Mutating a minibinder against a Pseudomonadota integrase

Target, an integrase from Pseudomonadota or possibly one domain of it: MSFHLFEHRRDAHIRRSREYLEEANVARVEHQAAAEHHSALAKMYGERIARIEAEINNALQPPSLVARPLVDESGNDDERPKMESVVTYPARSVRS

Starting minibinder, 89 residues: MNRDNLSRRARRVLFRRALIFIEDIAKGETDEEVEQLAEARGELYSRLLSPRDLGRLAREARRKAEETGNSNFWIAEEAALEARERAAA

The site ran along a helical stretch of the target, from E22 to R51. The binder's N-terminal loop and the start of helix 1 covered target V26 and V29, helices 1 and 2 met the middle around target H37, L41 and M44, and binder E29 and E33 paired with arginines at the far end. All structures and binding effects here were predicted by computation, and none was measured. Residues belong to the binder unless marked as the target's.

Candidate 1. V13R+R17K+D24Q was made on the starting design. V13 had rested on target V26 and E30, and D24 on target L41, while R17 had a salt bridge to target E30, a contact with target A34 and a hydrogen bond to target H37. The candidate ranked far worse and could not be placed reliably on the target. Lysine may have been unable to reproduce arginine's network, although the mutations were not separated.

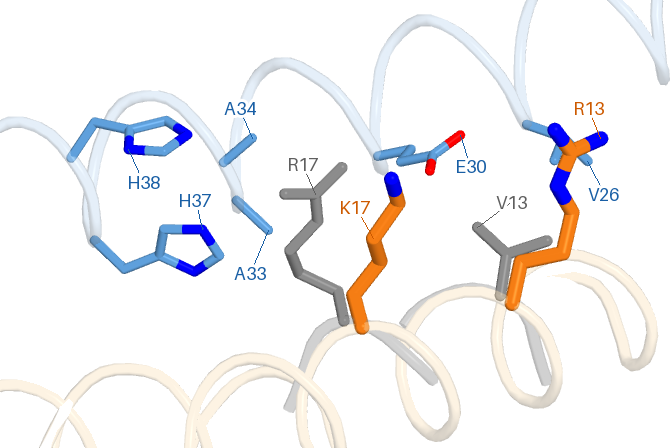
V13R and R17K laid onto the earlier pose near target V26, E30 and H37, with old side chains gray, new ones orange and target residues blue. The close-ups each come from a single predicted structure, whose polar contacts are dashed; the text goes by what most predictions agree on, which may be fewer bonds.

Candidate 2. Q36R+L48V changed a glutamine lying against target M44 and a leucine that grazed target A33. The pair was computed to be unfavorable. R36 formed a salt bridge with target E47, and V48 had no lasting contact. The new charge pair perhaps failed to repay the lost packing on target M44.

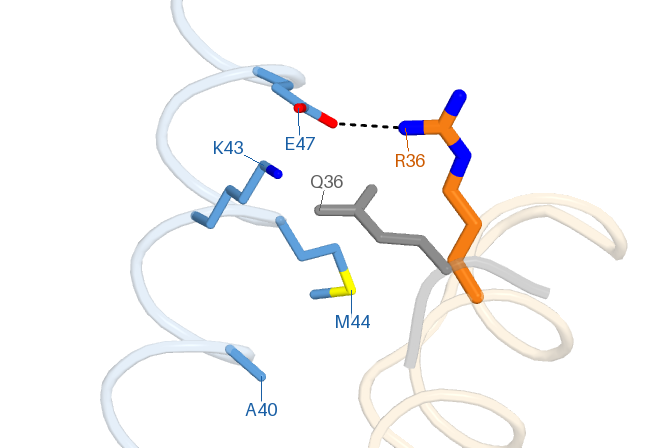
Q36R beside target K43, M44 and E47.

Candidate 3. In I25L+K27E+L44I, I25 had no regular partner, K27 had a backbone hydrogen bond to target R48, and L44 lay on target A33 and E36. This ranked lower than the starting design. Its binding geometry was uncertain, so contacts could not explain the result.

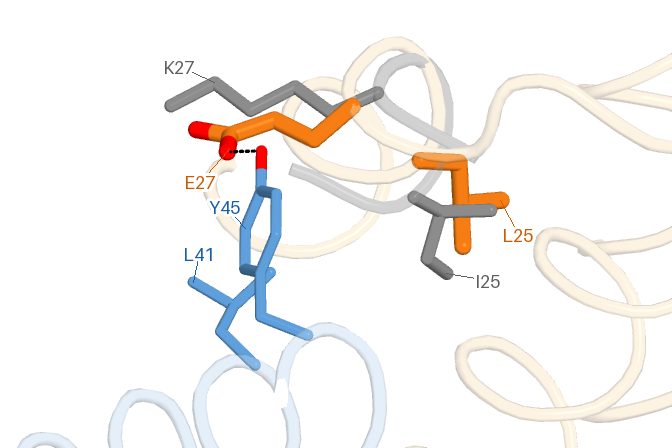
K27E and I25L with target L41 and Y45.

Candidate 4. Q36L+L44T replaced the residues covering target M44 and target A33 and E36, respectively. The ranking was essentially unchanged, and the starting design remained the current lead. L36 packed against target K43 and M44, and T44 touched and hydrogen-bonded to target E36. R17 also gained packing on target E30, and Y45 on target A33. Either both mutations were tolerated or their effects cancelled.

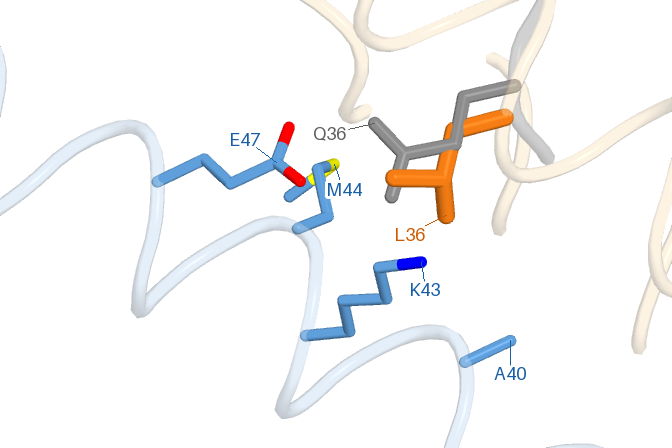
Q36L among target A40, K43, M44 and E47.

Candidate 5. S7Y+K27M+L44R altered the serine hydrogen-bonded to target E22, the lysine with a backbone bond to target R48, and the leucine over target A33 and E36. It was expected to reduce affinity, and no dependable pose emerged. The larger side chains at 7 and 44 may have fitted poorly.

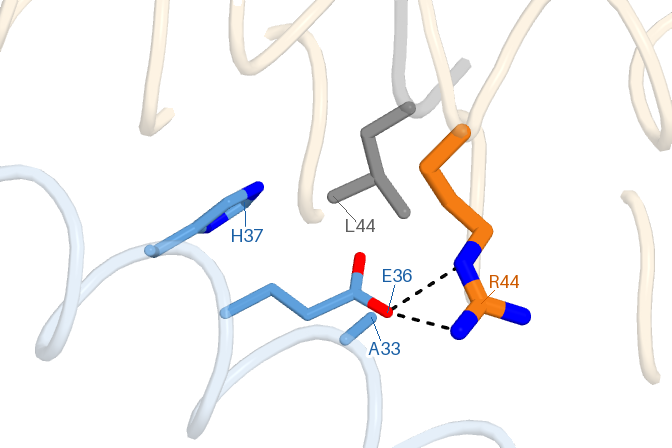
L44R near target A33, E36 and H37.

Candidate 6. L6K+R9Y+Q36Y+R47V spanned much of the interface: L6 had touched target V29, R9 target V26 and Q36 target M44, while R47 formed a salt bridge with target E36. The set was computed to be strongly unfavorable, with the binder's placement unresolved. Valine cannot form that bridge, and lysine probably made a poor partner for a nonpolar valine.

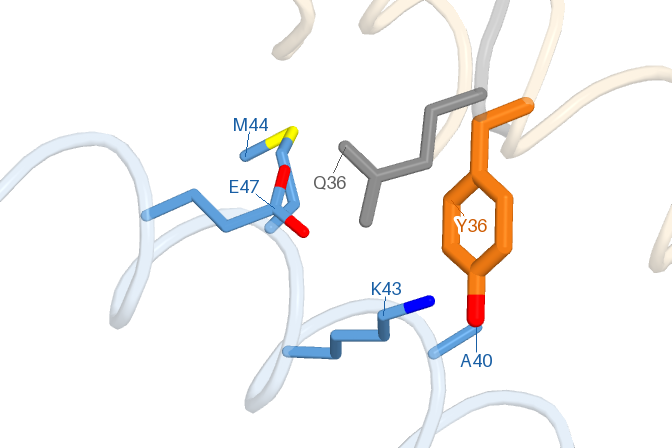
Q36Y with target A40, K43, M44 and E47.

Candidate 7. A26G+E32R+E35R+E78R changed positions with no persistent target contact. It ranked better and became the current lead. R32 reached target E47 in a salt bridge, while the other new residues made no stable contact. That bridge may have helped, as may a more positive binder facing a glutamate-rich helix, but no mutation was isolated.

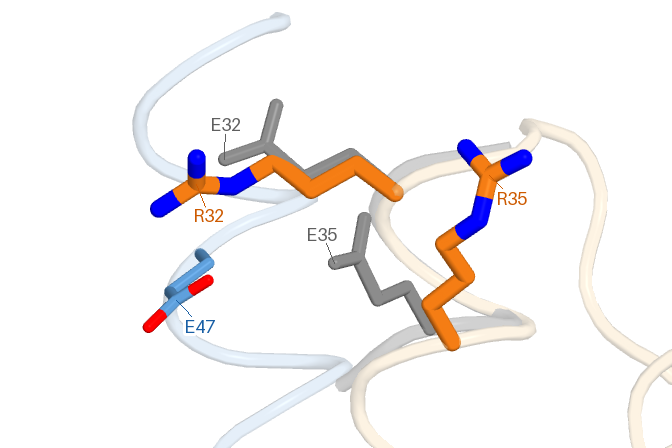
E32R and E35R with target E47, the old binder laid onto the new pose.

Candidate 8. M1T+R9Y+Q36T+L37V was built on the new lead. There M1 touched target V29, R9 met target V26 and paired with target E19, Q36 met target M44 and hydrogen-bonded to target E47, and L37 sat among target A40, L41 and M44. The candidate ranked much lower and gave no trustworthy pose. Shortening L37 may have underfilled that nonpolar patch, though R9Y, shared with candidate 6, was also suspect.

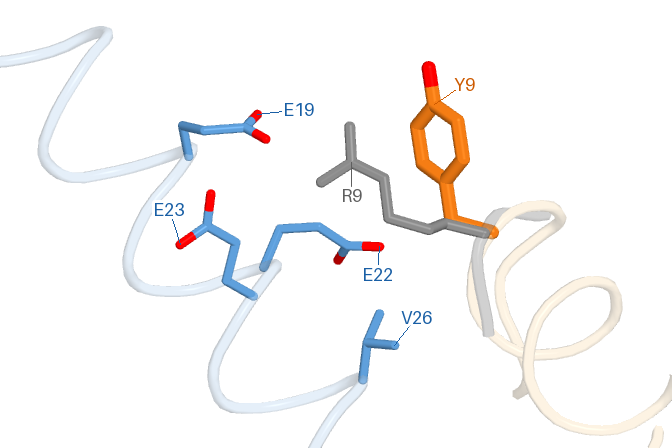
R9Y laid onto the earlier pose beside target E19, E22, E23 and V26.

Candidate 9. R17Y+F21L+Y45V changed two partners of target H37: R17, which hydrogen-bonded to it and touched target E30 and A34, and F21, which leaned on it. Y45 had only brushed target A33. A large reduction in affinity was predicted, and the complex was poorly defined. Disturbing both polar and aromatic contacts with the histidine was a plausible cause.

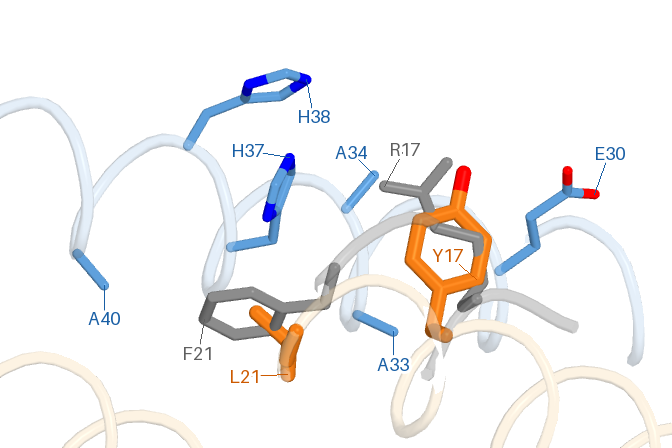
R17Y and F21L around target E30, A34 and H37.

Candidate 10. L14E+L44A replaced the leucine on target V29 and the one on target A33 and E36. It ranked far worse than the current lead, without a reliable docking arrangement. A carboxylate is costly to bury against valine, and alanine covers little surface, so either mutation could have contributed.

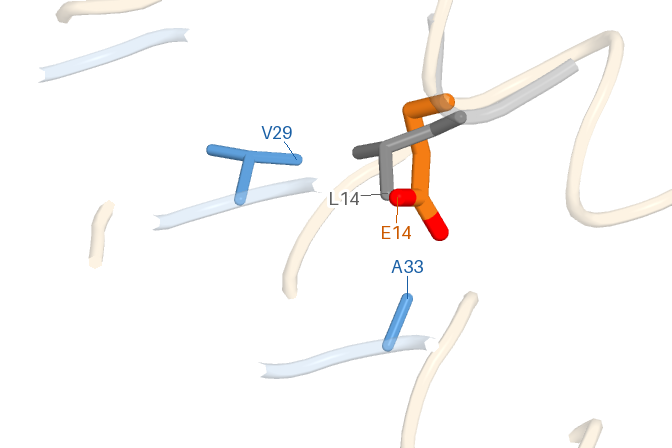
L14E next to target V29 and A33.

Candidate 11. G28N+N72W involved a loop glycine that skimmed target R48 and a helix 4 residue with no regular target contact. The pair was computed to be highly unfavorable. No credible pose was obtained, and the earlier contacts offered little explanation.

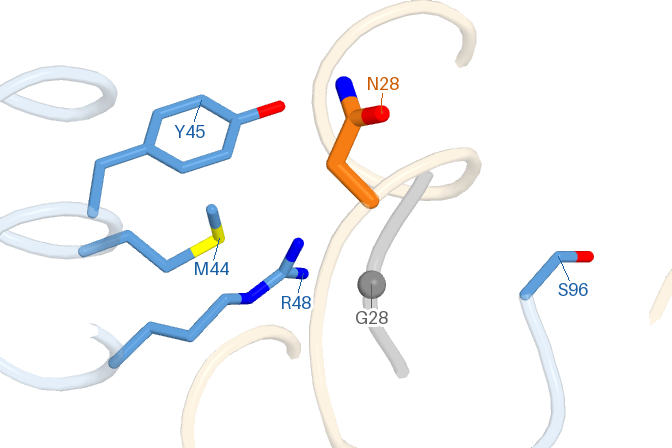
G28N laid onto the earlier pose near target M44, Y45 and R48.

Candidate 12. Before V13R+K27E+L44Q+S71P, V13 touched target V26 and E30, K27 had its backbone bond to target R48, L44 covered target A33 and E36, and S71 had no partner. The candidate ranked lower. R13 formed a salt bridge with target E30 but left target V26, E27 kept the backbone bond, and Q44 added a hydrogen bond to the backbone of target A33. A10 also reached target V26, and E29 target R51. These gains did not explain the decline; proline may have disturbed helix 4.

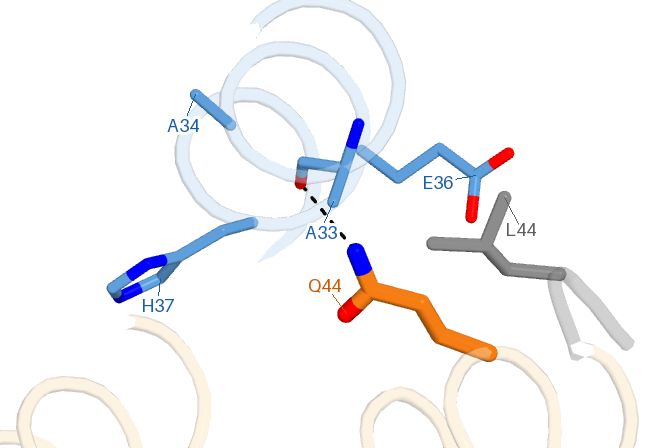
L44Q with target A33, A34, E36 and H37.

Candidate 13. L14P+R32K+E33H changed the leucine on target V29, the arginine paired with target E47, and the glutamate that touched target M44 and bridged to target R48 and R51. It was expected to reduce affinity sharply, and its position on the target was uncertain. Proline could have distorted helix 1, and histidine lacks the negative charge that suited the target's arginines.

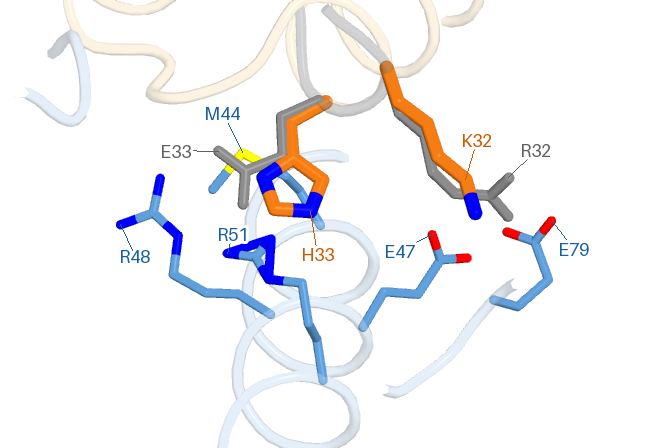
E33H and R32K laid onto the earlier pose near target M44, E47, R48 and R51.

Candidate 14. In G28A+V34A+W74L, only G28 had even a glancing contact, with target R48. The combination was computed to be favorable and became the current lead. None of the new residues held a target contact, and K27 lost its backbone bond to target R48. The interface did not account for the gain, which may have arisen within the binder's fold.

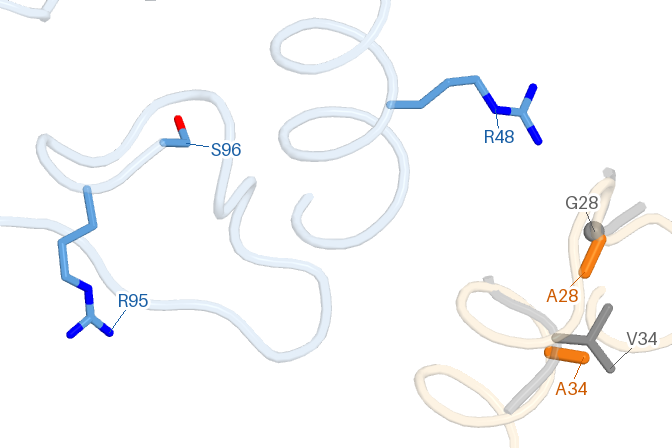
G28A and V34A with target R48, R95 and S96.

Candidate 15. L37I+L48K altered the leucine nestled among target A40, L41 and M44 and another at the edge of target A33. It ranked far lower. I37 retained only target M44, and K48 grazed target E36. The links from L14 to target V29, R17 to target H37 and R47 to target E36 were lost, although polar contacts appeared at target E47, R48 and R51. Beta-branched isoleucine probably fitted the patch less well, but L48K may have shared the cost.

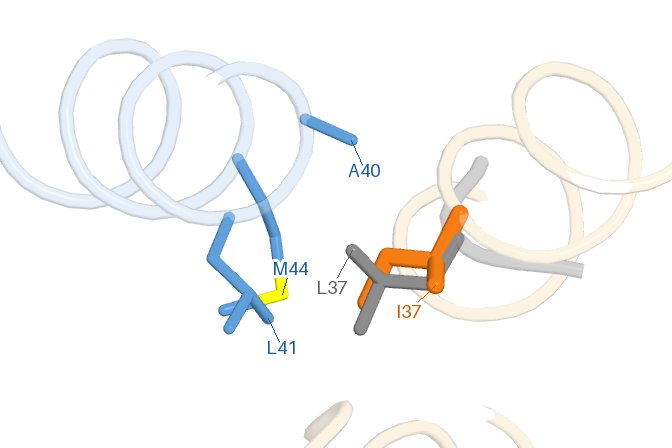
L37I against target A40, L41 and M44.

Candidate 16. R41F+D53A replaced charged residues in helices 2 and 3, neither in sustained contact with the target. It was expected to enhance affinity and was carried forward as the current lead. F41 and A53 made no sustained contact either, so any explanation, such as better internal packing or helix stability, remained conjecture.

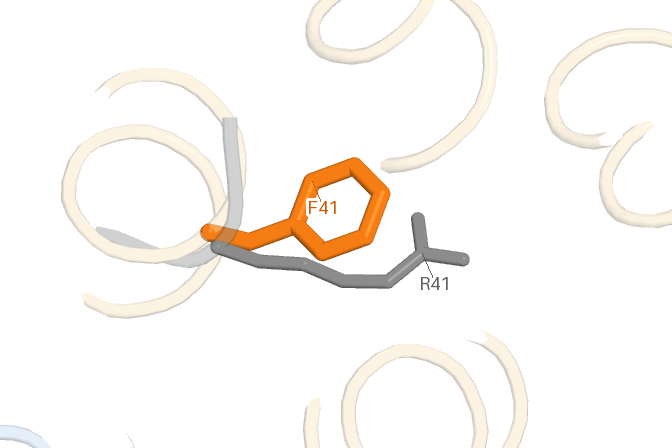
R41F, with no target residue close enough to be drawn.

Candidate 17. D24I+K27E changed an aspartate that now hydrogen-bonded to target H37 and touched target L41, and a lysine just within reach of target R48. The pair ranked much worse. I24 kept target L41, E27 had no stable contact, and both 24 and R17 lost their hydrogen bonds to target H37. R17 also left target A34. Y45 bonded to the histidine instead, and R9 and R17 gained salt bridges to target E19 and E30, respectively, apparently too little to replace the original network.

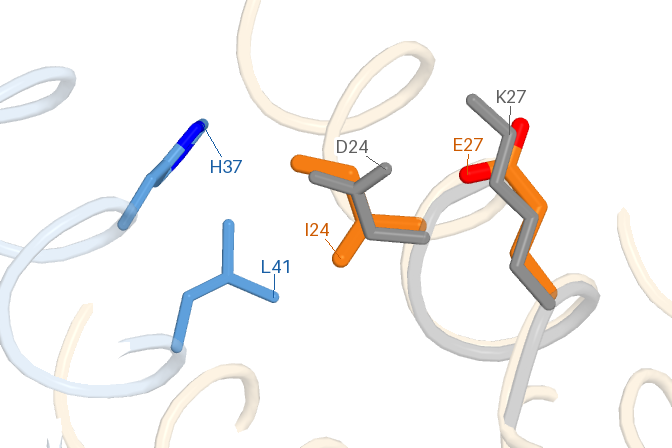
D24I and K27E with target H37 and L41.

Candidate 18. V13L+L14F+E29H enlarged the residues covering target V26, V29 and E30 and replaced a glutamate paired with target R48 and R51. It was computed to be unfavorable. The pose shifted: L13 touched target E30, F14 target V29 and E30, and H29 target R48, without salt bridges. A10 reached target V26, but L6, S7 and R9 lost their contacts. Extra bulk may have displaced the N-terminal end while histidine removed charge pairing at the other.

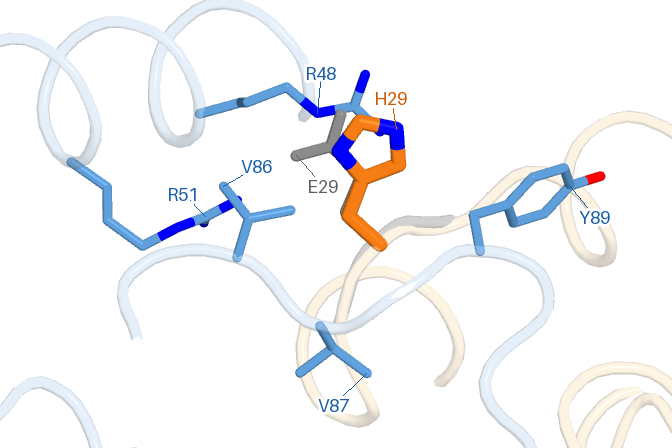
E29H near target R48 and R51, the old binder laid onto the new pose.

The best design was candidate 16, which had accumulated A26G+G28A+E32R+V34A+E35R+R41F+D53A+W74L+E78R. It ranked far better than the start, and its interface was predicted with confidence.

Final sequence: MNRDNLSRRARRVLFRRALIFIEDIGKAETDREARQLAEAFGELYSRLLSPRALGRLAREARRKAEETGNSNFLIAERAALEARERAAA

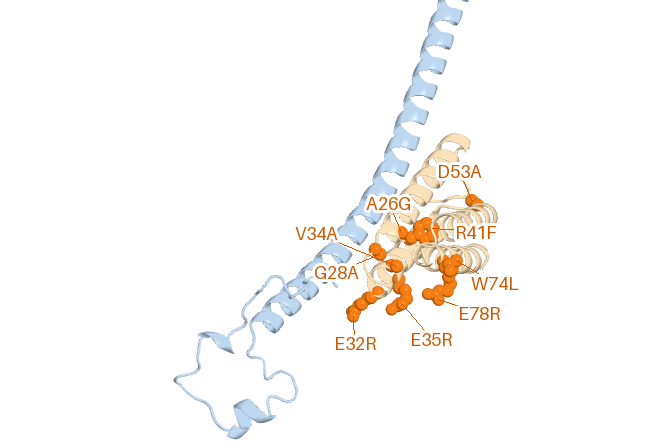
The whole final complex, with the target pale blue, the binder pale orange and side chains that differ from the start as orange spheres.

The predictions favored keeping the original contact residues and changing their surroundings. Every retained mutation lay at a position with little or no initial target contact, and all arrived in groups, so none earned individual credit. Even the salt bridge from R32 to target E47 was absent from the final interface.

At one end of the site, the favored binder offered nonpolar M1, L6, V13 and L14 and the long side chain of R9 to target V26 and V29, with the small hydroxyl of S7 bonded to target E22. In the middle, it surrounded target H37 with hydrogen-bonding R17 and D24 and aromatic F21, set leucine 37 against target A40, L41 and M44, and paired basic R47 with target E36. At the other end, acidic E29 and E33 met target R48 and R51. Q36 and L44 added packing, and together accepted leucine and threonine with no clear change.

Within the limits of grouped mutations, the predictions argued against charge or proline at 14, extra bulk at 13 and 14, beta-branching at 37, histidine in place of the glutamates at 29 and 33, and replacing the partners of target H37. They also gave no support to trading existing packing for a new salt bridge.